Side-chain edits to a minibinder against a Bacillus DUF1878 family protein

The target is a DUF1878 family protein from Bacillus, with the sequence: MEELYMENKALLDEIEQLKQQVAHLTFKQNLLFTNGSVERLVFDYDLTQIQFTQIMDLMDEYRKMIGEGKQVSHHEFEMQINAIVPDHGYHFAEAITYAFWENKRWEEVFNELYRGMEKYKYVKREI

The starting design is a 63-residue minibinder: MSEEEEEAIERLEAILDRYVNFGPLVSRKEVEHVIEKYGSVKNPEAQRLARELRRALEENAAQ

Modelled complex:
Amino acid sequence: MEELYMENKALLDEIEQLKQQVAHLTFKQNLLFTNGSVERLVFDYDLTQIQFTQIMDLMDEYRKMIGEGKQVSHHEFEMQINAIVPDHGYHFAEAITYAFWENKRWEEVFNELYRGMEKYKYVKREI
Amino acid sequence: MSEEEEEAIERLEAILDRYVNFGPLVSRKEVEHVIEKYGSVKNPEAQRLARELRRALEENAAQ
Repeated sequence: MEELYMENKALLDEIEQLKQQVAHLTFKQNLLFTNGSVERLVFDYDLTQIQFTQIMDLMDEYRKMIGEGKQVSHHEFEMQINAIVPDHGYHFAEAITYAFWENKRWEEVFNELYRGMEKYKYVKREI
Repeated sequence: MSEEEEEAIERLEAILDRYVNFGPLVSRKEVEHVIEKYGSVKNPEAQRLARELRRALEENAAQ
């Protein structure tokens, strides 16, 4: 009885691990199928769904702070992104924020943190 | 139809499609923001899309 219980628990744990693997593969498949600039970055940098969700939550926080008239810092933003995706933060934060802006997502974050930089003075989004 | 109404329909429809088909690729708060910003636009299609989007949010919250 106790031996059978432990064997069943091990099988249930394995089933749970397989479900997690399927979910992760499904996430990667959706990134490739969507093939947008945001999703390409997430795929190329090998982000997990949890990491991507954390980045989107941070974007929501910055949208809120900007809407409330609070000052925001691209240096602090980049440190927070680096905490979510270590070893990729320096250019990744700017790159994914720009990709969001291209797709009309969290536009105010790019506009507040990056739009004023010299490299973006000729960047326009038409129609 | 006004530019405001056209934009509301476009934004609500686009995020509804993305959220239903690719839920993990969209923030719940992003969806809520679009509903709040565009859901009060006086246009029947925009209001219908906003209601459908709220329903999708409630279904995913149960999971």

All structures and effects on binding described here are computed predictions, and none has been tested by experiment.

(1) The E30V variant of the binder is predicted to bind the target far worse than the starting design. E30, in the binder's second helix, forms a salt bridge with target R105 and packs against target W106. Valine is short and uncharged, so it cannot form that bridge, which probably contributes to the loss. The variant cannot be placed reliably on the target, and the starting design remains the running best.

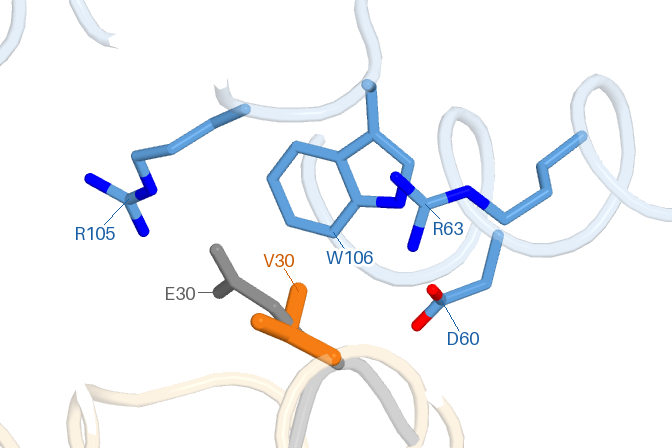
E30V is laid onto the earlier design's pose, with the old side chain in gray, the new one in orange, and target D60, R63, R105 and W106 in blue. Each close-up shows one of several predicted models, with close polar atoms joined by dashes; only those that persist from model to model count as bonds in the text.

(2) With R11Q and E30N, the modeled complex seems far more loosely bound. R11, in the binder's first helix, originally rests against target K104, but the variant's position is too uncertain to assign new contacts. Asparagine keeps position 30 polar while lacking the charge and reach of glutamate. Losing the bridge to target R105 is again a plausible cause, although R11Q may also contribute. Neither edit is kept.

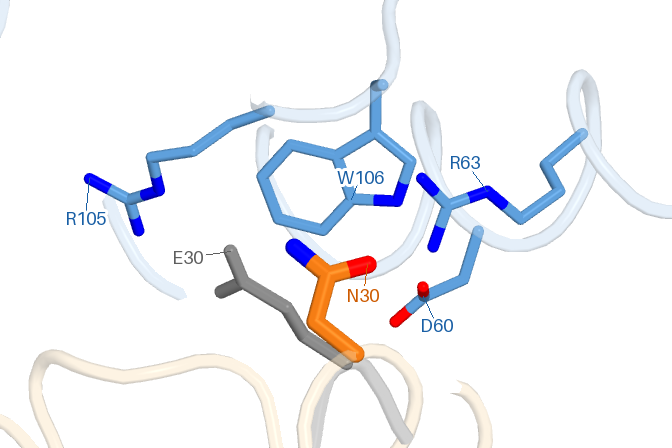
E30N is laid onto the earlier design's pose beside target D60, R63, R105 and W106.

(3) For binding to the target, R18H is predicted to be roughly neutral. R18, in the binder's first helix, lies near the similarly positive target R105, whereas histidine forms a hydrogen bond with target E39. Exchanging a possible repulsion for a hydrogen bond looks favorable, and the contacts do not explain why no gain follows. The running best keeps R18.

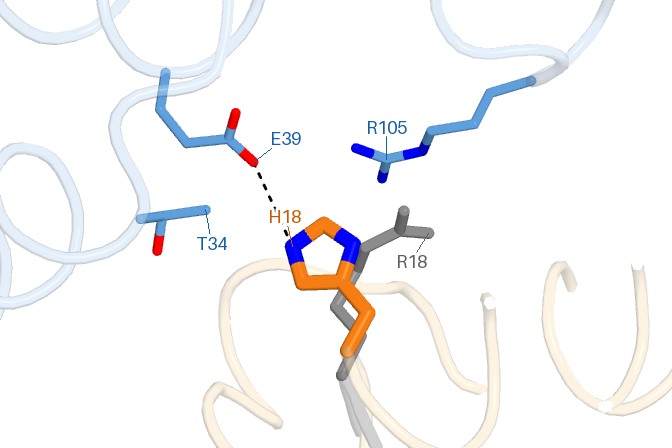
R18H is shown with target T34, E39 and R105.

(4) The P24A variant is expected to bind the target better. Position 24 lies in the loop between the binder's first two helices, and both proline and alanine pack against target Q49. Since the contact is unchanged, the benefit may come from the backbone, which could settle more comfortably without the constraint of the proline ring. This design becomes the running best.

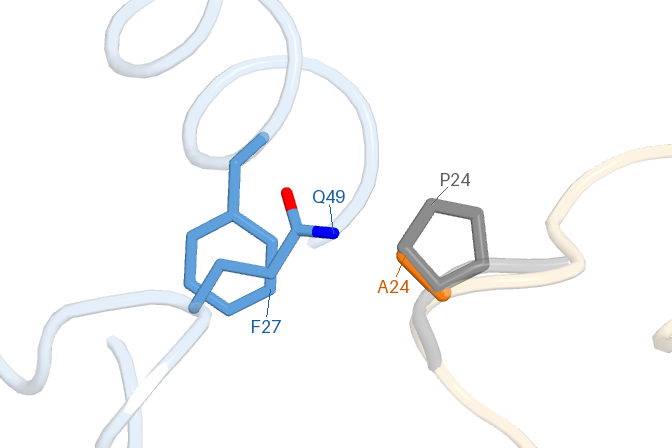
P24A is shown with target F27 and Q49.

(5) With F22L, the predicted complex seems more loosely bound. In the running best, binder loop residue F22 lies against target N30, F33 and T34. Leucine keeps the F33 contact and makes a backbone hydrogen bond with N30, but the other packing is lost, and binder L25 no longer meets target F52. The broad aromatic ring may help seat the whole loop, and F22 is retained.

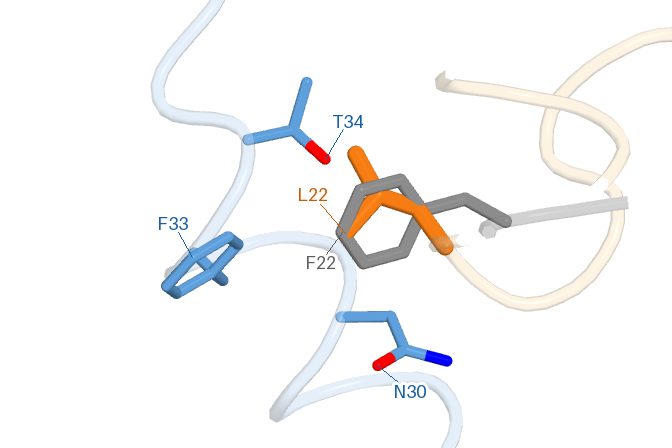
F22L is shown with target N30, F33 and T34.

(6) For computed binding, the pair R11D and L25K is strongly detrimental. In the running best, binder R11 packs against target K104, hydrogen bonds to its backbone and forms a salt bridge with target E107. Binder loop residue L25 sits among target F27, N30, T34 and F52, with a backbone hydrogen bond to target R105. No dependable arrangement emerges for the variant. Aspartate could repel E107, and lysine would bring a charge into a partly aromatic site, but their effects cannot be separated. Both are discarded.

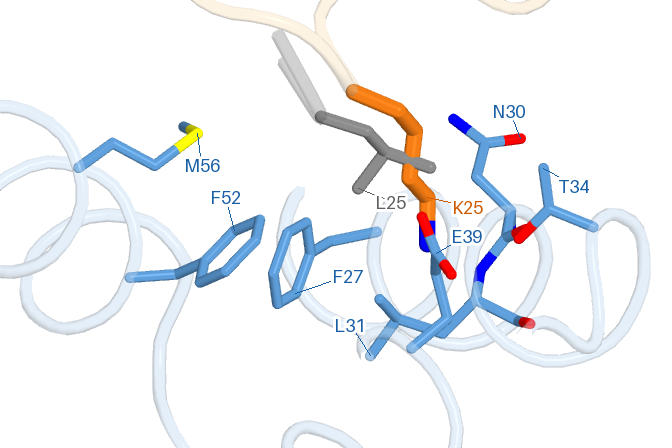
L25K is laid onto the earlier design's pose among target F27, N30, L31, T34, E39, F52 and M56.

(7) The V26L variant is predicted to bind the target worse. Valine and leucine at this binder loop position both only graze target M56 and R105, so the contacts do not explain the difference. The compact, beta-branched valine may support the loop's shape, and it stays in the running best.

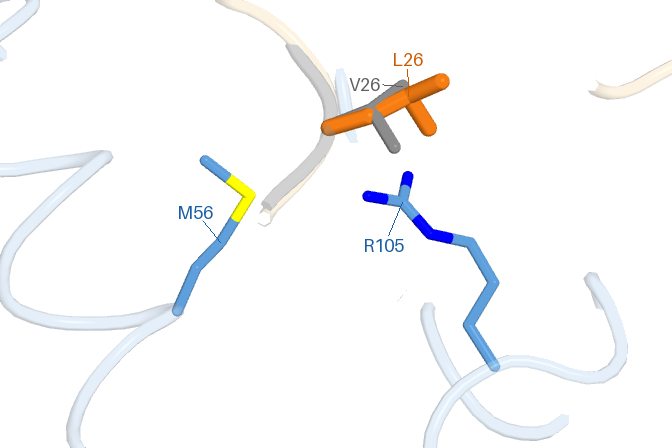
V26L is shown with target M56 and R105.

(8) With R18E, the modeled complex appears less tightly bound. In the running best, binder R18 forms a salt bridge with target E39 while remaining close to target R105. Glutamate removes the like-charge pairing with R105 but creates another with E39. Turning that attraction into a repulsion probably outweighs the relief, and the edit is dropped.

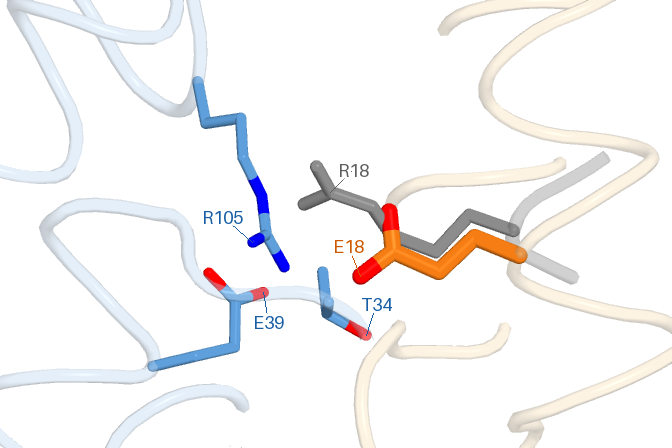
R18E is shown with target T34, E39 and R105.

(9) For binding to the target, S27T is expected to be detrimental. Binder loop residue S27 hydrogen bonds to target D60 and rests against target W106. Threonine preserves the hydrogen bond but packs against target M56 instead, while binder H33 gains a hydrogen bond to target R63. The added methyl group may disturb the fit beside W106 by more than these contacts repay. S27 is kept.

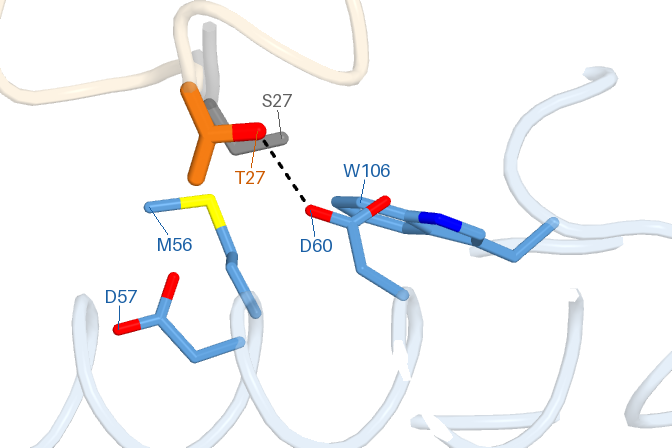
S27T is shown with target M56, D57, D60 and W106.

(10) With E10Q, the computed complex seems more tightly bound. E10, in the binder's first helix, has no consistent contact with the target, and glutamine only brushes target K104. So marginal a contact hardly explains the gain, though removing a negative charge might suit the acidic groups on this face of the target. E10Q joins P24A in the running best.

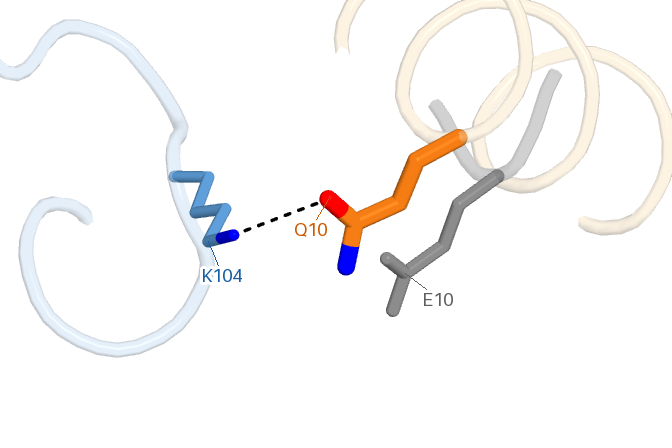
E10Q is shown with target K104.

(11) For predicted binding, F22I is strongly detrimental. Binder F22 packs against target N30 and F33, whereas isoleucine touches N30 and makes a backbone hydrogen bond with it but loses F33. Together with F22L, this suggests that hydrophobicity alone is insufficient and that the flat ring matters. The running best is unchanged.

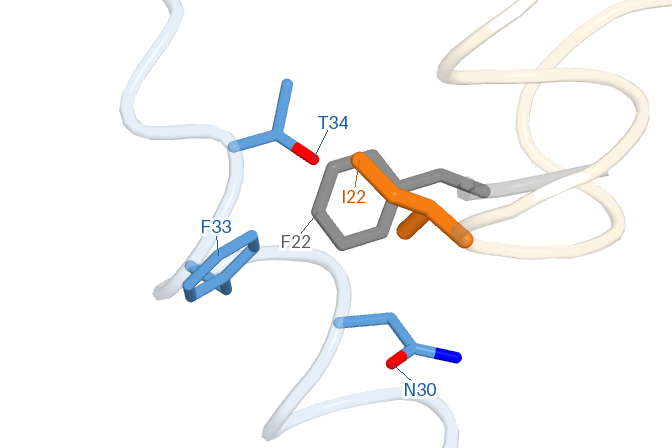
F22I is shown with target N30, F33 and T34.

(12) The variant carrying R11I and V26E is predicted to bind the target far worse. Binder I11 still packs against target K104 but loses the hydrogen bond to its backbone and the salt bridge with target E107. Binder E26 forms a bridge with target R105, while binder E30 loses its own and lies near the negative target D60. Binder R18 trades its bridge with target E39 for packing against R105, and binder L25 exchanges target F52 for N30. The new glutamate may displace an established pairing, although either edit could drive the loss. Neither is carried forward.

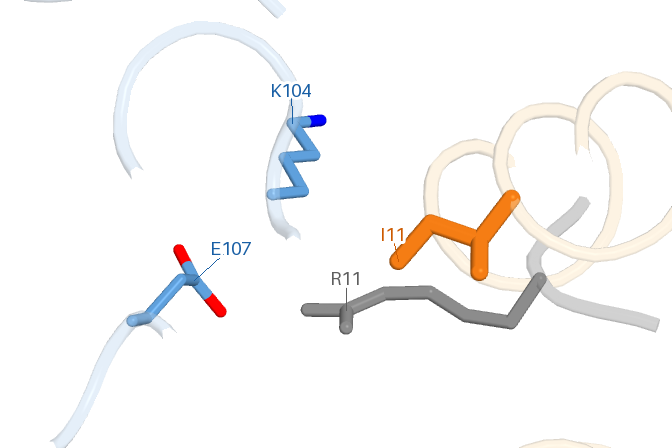
R11I is shown with target K104 and E107.

(13) With L25F and H33D, the modeled complex seems more tightly bound. Binder F25 keeps leucine's contacts with target F27 and F52 and the backbone hydrogen bond to R105, and also reaches target N30, L31, T34 and E39. In the binder's second helix, D33 replaces histidine's packing against target R63 with a salt bridge, although it lies near the negative target D60. Binder R18 loses its bridge with target E39 and packs against R105. Fuller packing, the new charge pair or both could explain the gain, and both edits enter the running best.

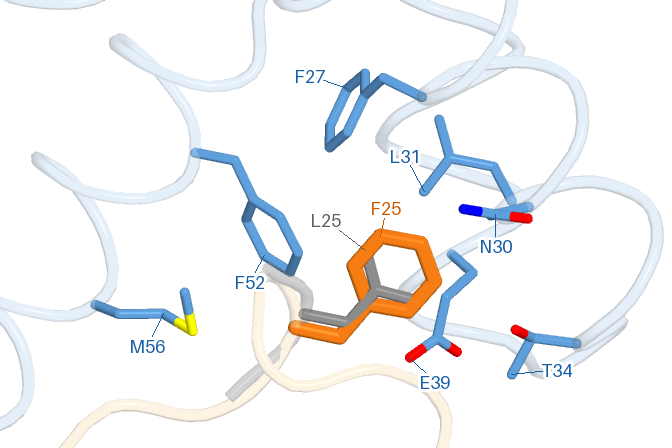
L25F is shown with target F27, N30, L31, T34, E39, F52 and M56.

(14) For binding to the target, G23P and F25M together are predicted to be beneficial. Binder position 23 makes no persistent target contact as either residue, but proline may stiffen the loop. Binder M25 gives up target N30 and T34 while keeping F27, L31, E39, F52 and the backbone hydrogen bond to R105. Meanwhile, binder F22 leaves target F33 and gains F27 and L31, and binder A24 also reaches F27. A firmer backbone and a flexible methionine may let the loop gather around target F27, though neither edit is tested alone. Both are carried forward.

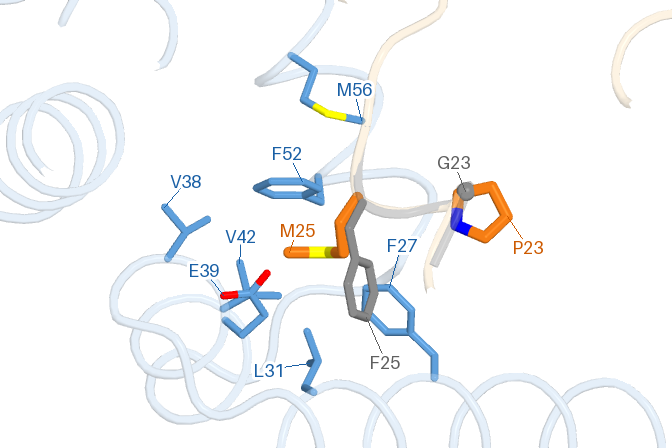
F25M and G23P are shown with target F27, L31, V38, E39, V42, F52 and M56.

(15) The R18S variant is expected to bind the target worse. Binder R18 packs against target R105 despite their like charges, whereas serine makes no lasting contact. Given the earlier histidine and glutamate designs, this position seems to need a side chain that reaches the target without repelling target E39. R18 is retained.

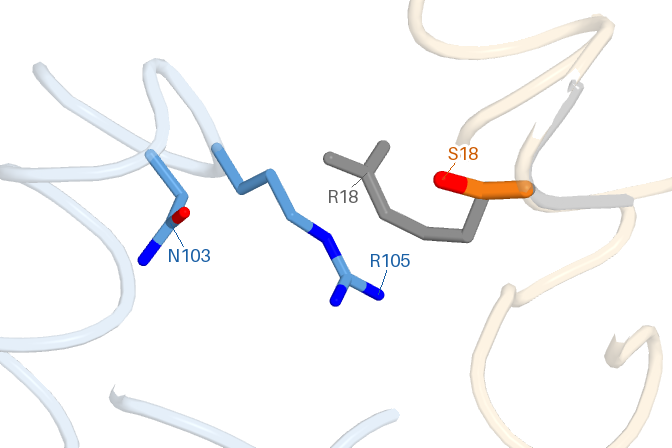
R18S is shown with target N103 and R105.

(16) With E30T, the predicted complex seems far more loosely bound. Binder E30 still pairs with target R105 and lies against target W106 in the running best, while the variant has no well-defined placement. Like valine and asparagine, threonine is both shorter and uncharged, so reach, charge or both appear to matter. The edit is discarded.

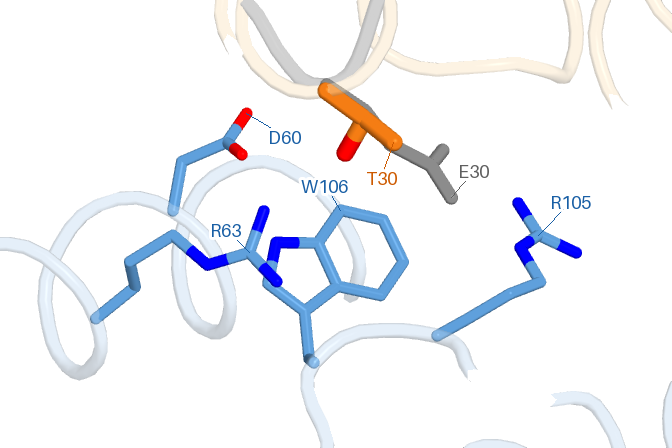
E30T is laid onto the earlier design's pose beside target D60, R63, R105 and W106.

The best design overall is design 14, which differs from the start by E10Q, G23P, P24A, L25M and H33D. Its interface is modeled with confidence, and it is predicted to bind far better than the starting design.

Its sequence is: MSEEEEEAIQRLEAILDRYVNFPAMVSRKEVEDVIEKYGSVKNPEAQRLARELRRALEENAAQ

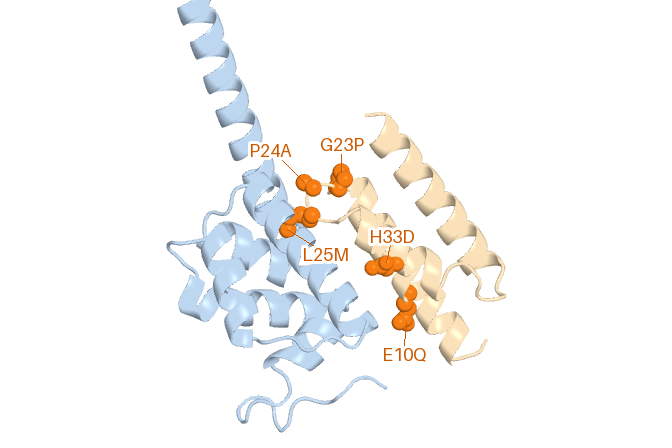
The whole final complex is shown with the target in pale blue, the binder in pale orange, and the side chains that differ from the start as orange spheres.

Against this target, the predictions favor a hydrophobic binder loop that covers target F27, L31 and F52. They favor phenylalanine at binder position 22, alanine over proline at 24, and a sizeable nonpolar residue at 25, whose backbone hydrogen bonds to target R105. Methionine at 25 with proline at 23 is the best combination tried. The rest of the loop fares best with compact side chains: valine at 26, and serine at 27 to meet target D60 and W106.

Around the loop, the predictions favor complementary charges, most clearly binder E30 against target R105. Binder R11 pairs with target E107 and binder D33 with target R63, although neither position is edited alone. Glutamine is preferred to glutamate at binder position 10, and position 18 suits arginine, with histidine comparable where tried. The predictions argue against short neutral residues at 30, aliphatic replacements at 22, added bulk at 26 or 27, and glutamate or serine at 18. On the weaker evidence of paired edits, they also discourage replacing R11 or placing a charge at 25 or 26.